Side-chain chemistry of a minibinder against shikimate kinase

This site on shikimate kinase from Eubacteriales mixes exposed hydrocarbon with charged and amide side chains. A binder must cover the nonpolar patches while leaving the polar groups either hydrated or paired. All structures and outcomes here are computed rather than measured, and real binding may differ.

Target sequence: MNIADSIIKNKLKNVYFIWGSGKTTIANSLSKKYGFYVYSTDESRNRQIKLANPVDQPYMCRNFEKEYGVKSFWELPKEVIAEREVHFVAEMTPMMVAELIQLSSLHNVIICEGDIDYSAIAPVATNAVHLCNQSTSFDWFNRPDHENIRDTVAGRTDLNDEEKQRVIEHAYECVTPAESNIPDWVTELGIKNIIWNNHTSIDTTAFEVAEYFGFTK

Starting binder, 63 residues: MIKEIYSKEERVEAAEKLLKIIEILERRADWYVEKYGESSSETIRNILEKIEDLYEIIEEILE

A model of the two together, with the target as the first chain:
């Protein structure tokens, strides 16, 4: 193990990573119950875009919508969205690590929820869980955390109803693989850091996460 | 203590990894000043604090 990774891992031992389906809801539930600090990667993303430079964060700085002649992010081709997100997350991860190192000295427990380059984080993370969803009855569009997608279509007077529906369906197709079923390799290997969240009970899922992390005693 | 367990080359390699993160943070601070003209803002102060924390780790590695 690299020395820097070992030291960083020790400094981050009070950071608990939650990713996957329903991560924000479960993190907030844990915060309300235990008083933990929540580090939101979505909020970090918004801060980092304002600090990005074209040398180090070229994907954060590119205006993809202008390049493709579209008015919103969710009108980009699926392949472009996927490529952008992979690179964007990789560009934001070094500063997120620096932020977490700083915050780890200020809080007894930090819940880090959301997207991070987990291949880069794995050497320095001690506590992580992936939330998997296999429910097919969930109303994806009307989730409270999808307001930015609803706003994309709601204010568009240049789109008819059919065009608005296509944008919604396109956005759904772009994000569903990230929230859907456990990959076959995870099931085959029996990876212990997987918790099922089918959005049926926040309290049950939050308790399972807390038990896995050792917060229940 | 670290120099008793790890070779000089291993310690330098680890320090160089951290220095690359610091360089990114320094360029972010410089870019913010160029963009907004605010060299003493809370944003800049927060970036400098992160850089200081990383330098403390480098000092521990190279001690």

The binder meets the target with an N-terminal loop and two helices, which span the surface from target I3 and I7, past M95 and Q102, to L51 and D56. Each round makes replacements in the working design, the best binder so far, and is judged against it.

1. R11→K + K17→E + I47→F alters two helix 1 residues, which touch target I3 and form a salt bridge with target D5 respectively, and a helix 2 residue lying against target L51. The set is expected to leave binding about as it is and is not kept. K11 only grazes target I3, E17 hydrogen-bonds to target N2, and F47 reaches target L51 and M95. Gains and losses may cancel.

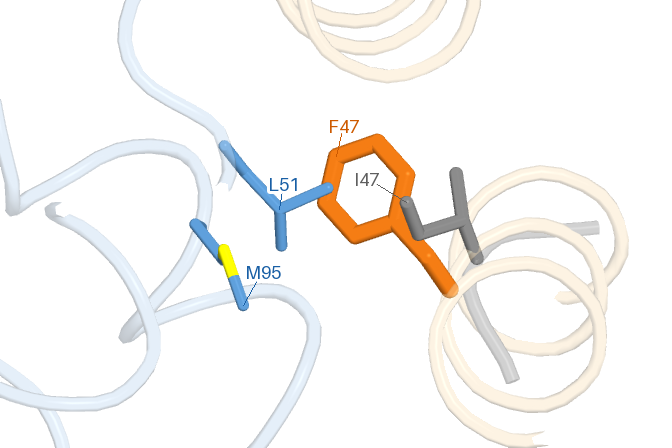
I47→F beside target L51 and M95, with the old side chain gray, the new one orange and target residues blue. In every panel, a dashed line is a polar contact in that particular model; only those that persist from model to model count as bonds in the text.

2. I24→V + Y32→H + I57→M changes helix 1 contacts with target D56 and L51, and a helix 2 contact with target I7 and K11. Predicted affinity is essentially unaltered, so the starting design stays. V24 adds target M95, H32 retains target L51, and M57 trades target K11 for I8 and I101. These side chains seem to provide comparable packing.

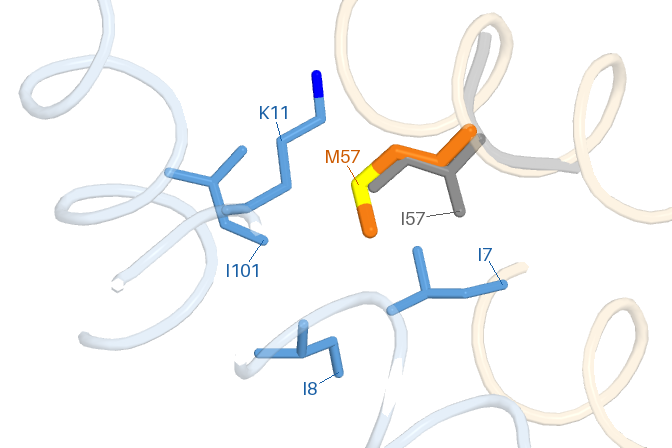
I57→M among target I7, I8, K11 and I101.

3. I21→K + L25→H + R28→A falls within helix 1. I21 grazes target P94, L25 rests on target M95, and R28 hydrogen-bonds to target Q48 while lying along target L51, Q57 and M95. With these replacements, modelled affinity falls sharply, and they are discarded. The variant cannot be placed reliably, but adding polarity near the methionine while truncating R28 plausibly removes nonpolar cover.

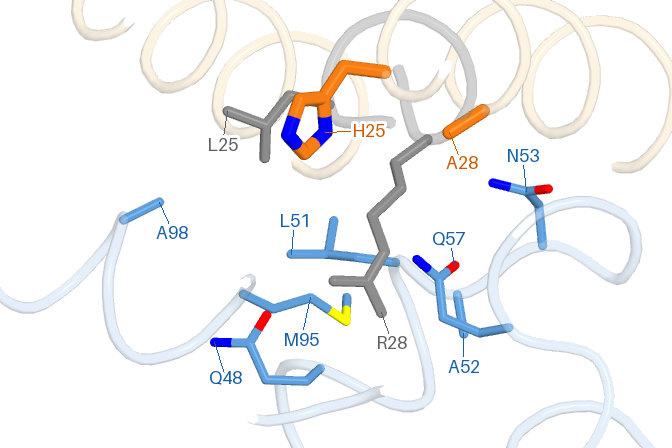
R28→A + L25→H near target Q48, L51, Q57 and M95.

4. K17→E + D53→N reverses the charge of the helix 1 partner of target D5 and neutralizes a helix 2 residue skimming target Q102. Introducing the pair greatly raises predicted affinity, and it enters the working design. E17 hydrogen-bonds to target N2, while N53 lightly meets target I101 and Q102. An acid may suit the start of the target's first helix, and an amide may be easier to bury than aspartate. Neither earns sole credit, particularly as E17 came with no net gain in round 1.

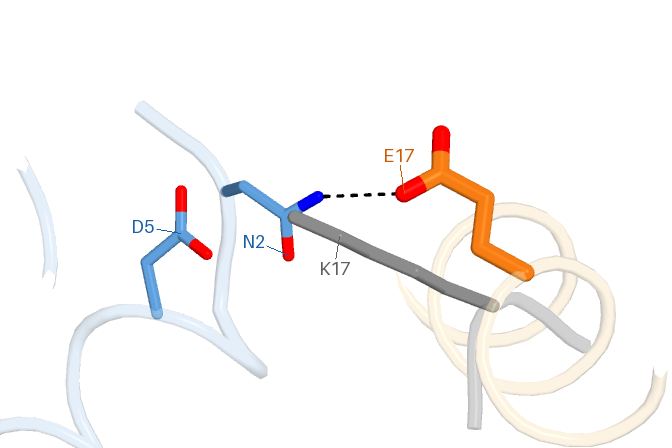
K17→E beside target N2 and D5.

5. E17→T + L18→H + I61→Y replaces the helix 1 partners of target N2 and A4 and the helix 2 residue covering target I3 and A4. Against the working design, predicted binding is far weaker, and the set is dropped. No dependable pose emerges. The loss of the carboxylate, or crowding of the small alanine by two rings, could be responsible.

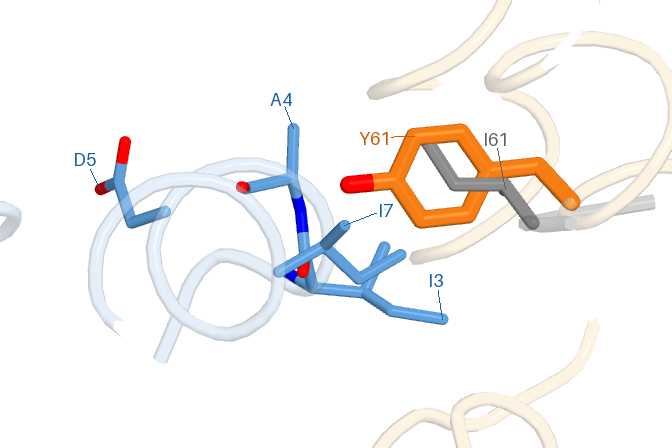
I61→Y, laid onto the earlier design's pose, near target I3, A4, D5 and I7.

6. K35→F + E49→D changes two hydrogen-bonding residues: K35 in helix 1 reaches the backbone of target K50, and E49 in helix 2 reaches target Q102. The pair is expected to weaken binding and is set aside. F35 finds no lasting contact, and D49 scarcely reaches the glutamine. Both bonds probably suffer, since a phenyl ring lacks a donor and aspartate is a methylene shorter than glutamate.

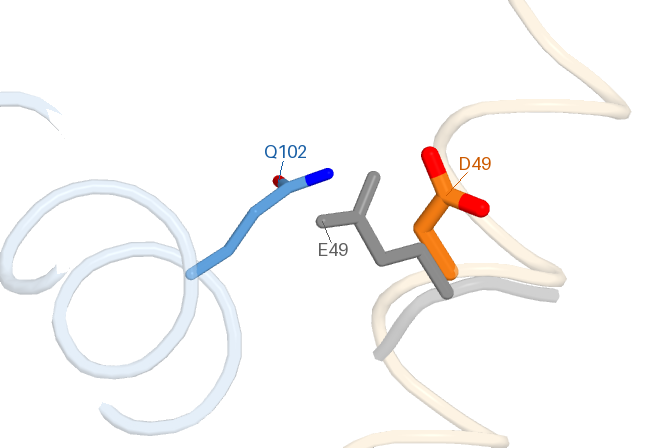
E49→D beside target Q102.

7. I21→V + N46→Q + I57→T involves a helix 1 residue now resting on target P94 and two in helix 2, one grazing target Q102 and the other covering target I7 and K11. Computed affinity is severely compromised, and the working design stands. Q46 gains a hydrogen bond to target Q102, but V21 loosens its contact and T57 loses target I7. The bond apparently cannot repay the lost hydrophobic packing.

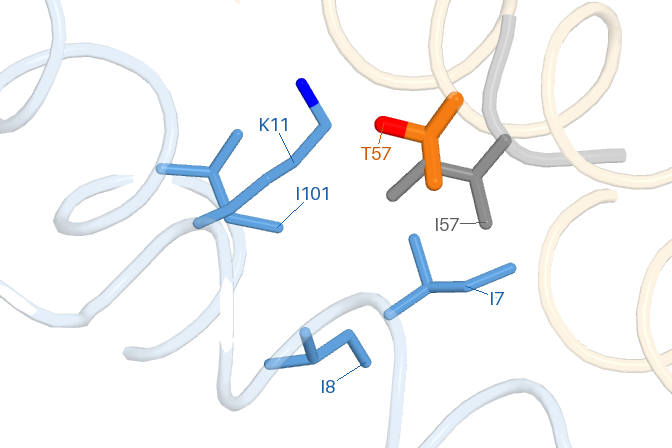
I57→T among target I7, I8, K11 and I101.

8. Y6→L + I24→K + I61→F alters the loop's contact with target I3, helix 1's with target D56 and M95, and helix 2's with target I3 and A4. With this set, predicted affinity falls steeply, so it is not retained. The bound arrangement is uncertain. Lysine could in principle pair with the aspartate but may suit the methionine poorly, and the other replacements may disturb the fit around target I3.

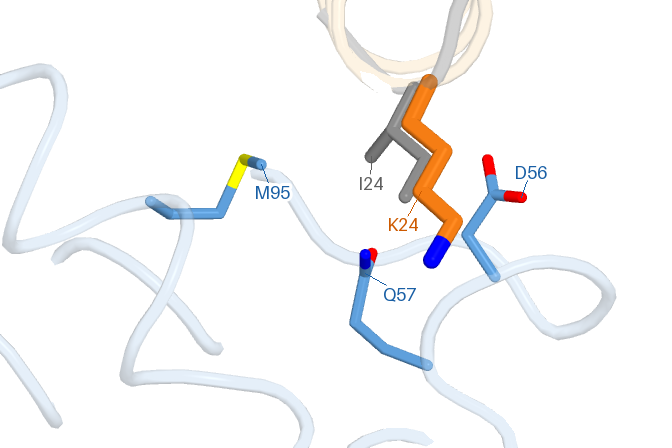
I24→K, laid onto the earlier design's pose, near target D56, Q57 and M95.

9. I24→K + I57→W + E60→L repeats the lysine beside target D56 and M95 and changes two helix 2 residues lying on target I7, with I57 also meeting target K11. Introducing them greatly lowers modelled affinity, and none is kept. Again no pose is trustworthy. K24 is a suspect common to both rounds, although the bulky tryptophan could also obstruct packing.

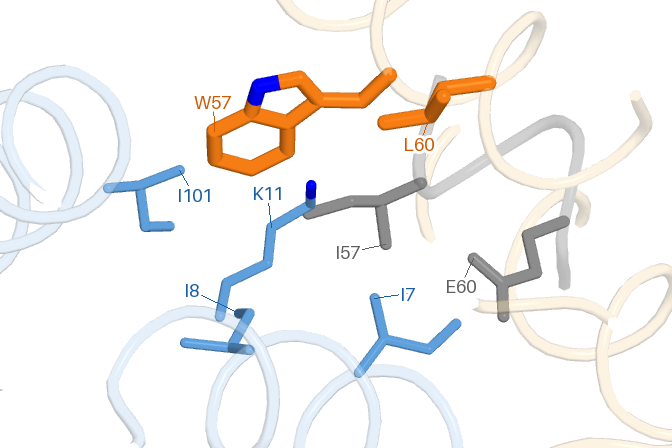
I57→W + E60→L near target I7, I8, K11 and I101.

10. L18→I + T43→W changes a helix 1 residue against target A4 and a helix 2 residue just reaching target L51. Relative to the working design, predicted binding is roughly equivalent, and nothing is carried forward. I18 preserves the alanine contact, and W43 spreads over target R47 and L51. The contacts do not explain why this extra coverage brings no gain.

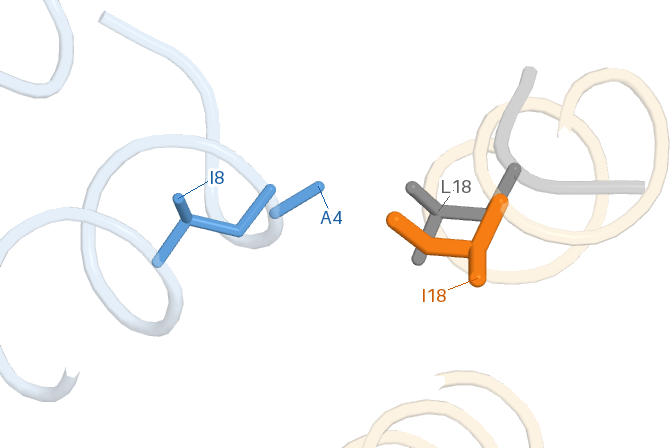
L18→I beside target A4 and I8.

11. R28→Q + W31→D + I57→V shortens three side chains. In helix 1, R28 engages target Q48, L51 and M95, and W31 covers target N53 and P54; in helix 2, I57 meets target I7 and K11. The set is expected to leave binding much the same and is not adopted. Q28 keeps only target L51, D31 grazes target N53, and V57 loses target I7. The binder shifts, and new contacts with target I7 and I8 from its loop and helix 1 may offset lost hydrogen bonds to target Q102.

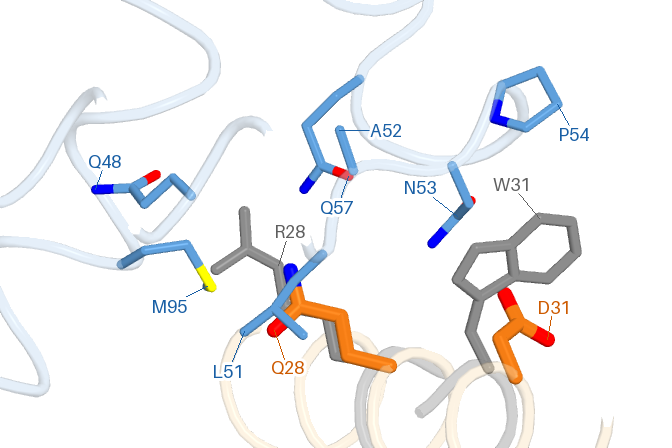
R28→Q + W31→D near target Q48, L51, N53 and P54.

12. A14→G + R28→Q + W31→N trims a helix 1 alanine skimming target I3 and A4, along with the same partners of target Q48 and P54. Predicted affinity is improved, and this becomes the working design. Q28 rests on target L51, G14 and N31 make only glancing contacts, and binder N46 takes over from binder K50 in bonding to target Q102. Smaller side chains may let the helix settle more comfortably, but the contacts offer no clear explanation.

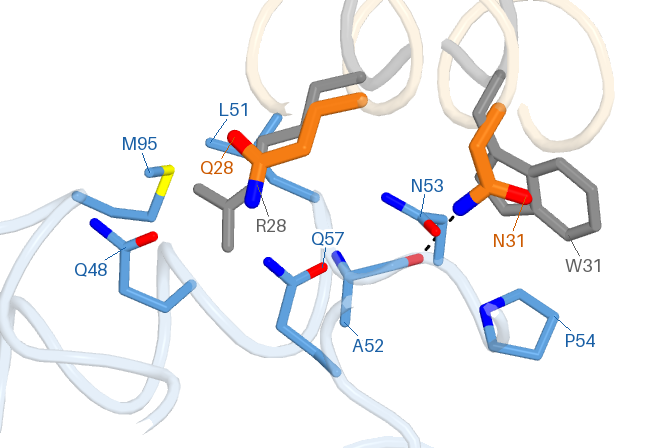
R28→Q + W31→N near target Q48, L51, A52 and N53.

13. G14→I + Q28→V puts β-branched residues into helix 1, where glycine lies close to target N2, I3 and A4 and glutamine touches target L51. With both, computed affinity drops heavily, and they are rejected. No reliable pose is found. Isoleucine may be too large where alanine and glycine fit, and valine may lack the reach of arginine or glutamine.

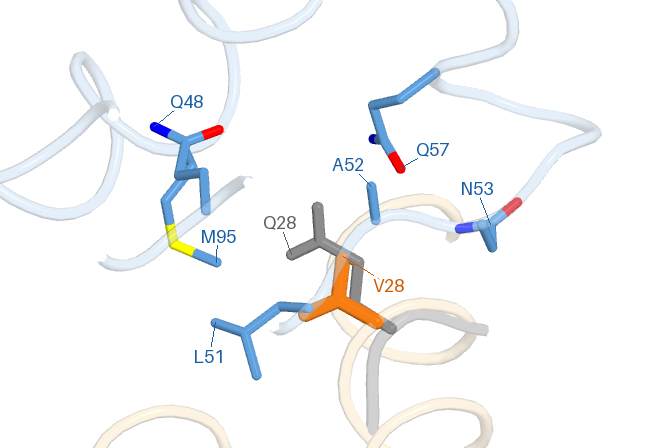
Q28→V near target Q48, L51, Q57 and M95.

14. Y32→D + K35→R changes late helix 1, where Y32 leans on target L51 and K35 now only brushes target K50 and A52. Introducing the pair keeps predicted affinity about level, and the working design is unchanged. D32 still meets the leucine, and R35 hydrogen-bonds to the backbone of target K50 and A52. Those bonds may balance the cost of placing a charge against hydrocarbon.

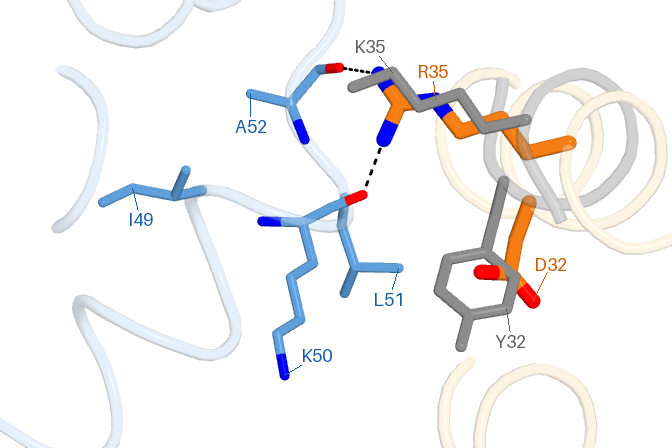
K35→R + Y32→D beside target K50, L51 and A52.

15. E10→I + R11→L + E17→I makes early helix 1 more hydrophobic. E10 grazes target I3, R11 lies against it, and E17 bonds to target N2. Compared with the working design, expected binding is much weaker, and the set is discarded. L11 retains target I3, but I10 and I17 have no stable partner. Despite new contacts elsewhere, binder L18, I57 and I61 lose target A4, I7 and I3 respectively, suggesting that the polar residues help align the binder.

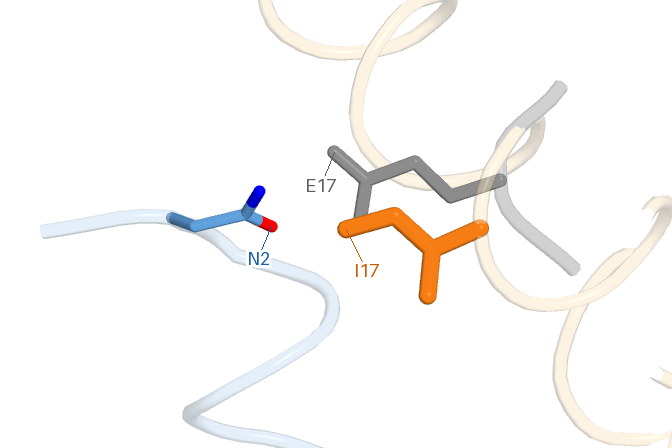
E17→I beside target N2.

The best design overall is that of round 12, which carries A14→G + K17→E + R28→Q + W31→N + D53→N. It is predicted to bind far better than the starting design, with a confidently modelled interface.

Final sequence: MIKEIYSKEERVEGAEELLKIIEILERQADNYVEKYGESSSETIRNILEKIENLYEIIEEILE

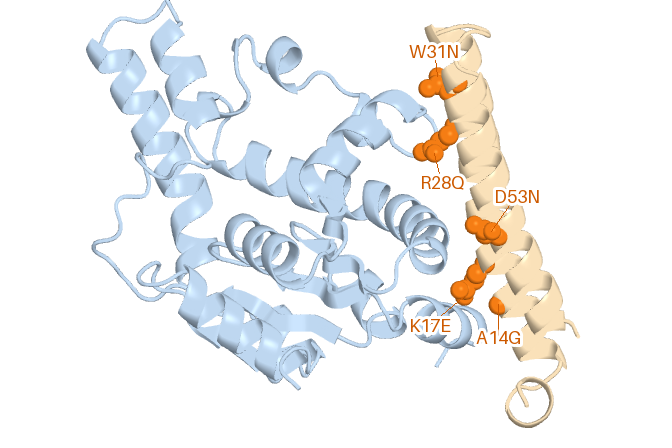
The final complex, with the target pale blue, the binder pale orange and side chains that differ from the start as orange spheres.

The predictions favor hydrophobic cover in two places: binder I2, Y6, L18, I57 and I61 around target I3, A4 and I7, and binder I24 and L25 on target M95. Binder Q28 and Y32 meet target L51, and neither arginine at 28 nor tryptophan at 31 appears necessary. Around this packing, the favored pattern is glutamate at binder position 17 facing target N2, together with a neutral amide at 53, a very small residue at 14, and hydrogen-bonding side chains at 46 and 49 that reach target Q102.

The predictions disfavor sets that put charged or polar groups at the aliphatic positions 18, 21, 24, 25 and 57, add bulk at 14, place aromatic rings at 57 or 61, or remove the acid at 17. Since every round combines replacements, these preferences are firmer for the combinations than for any single residue.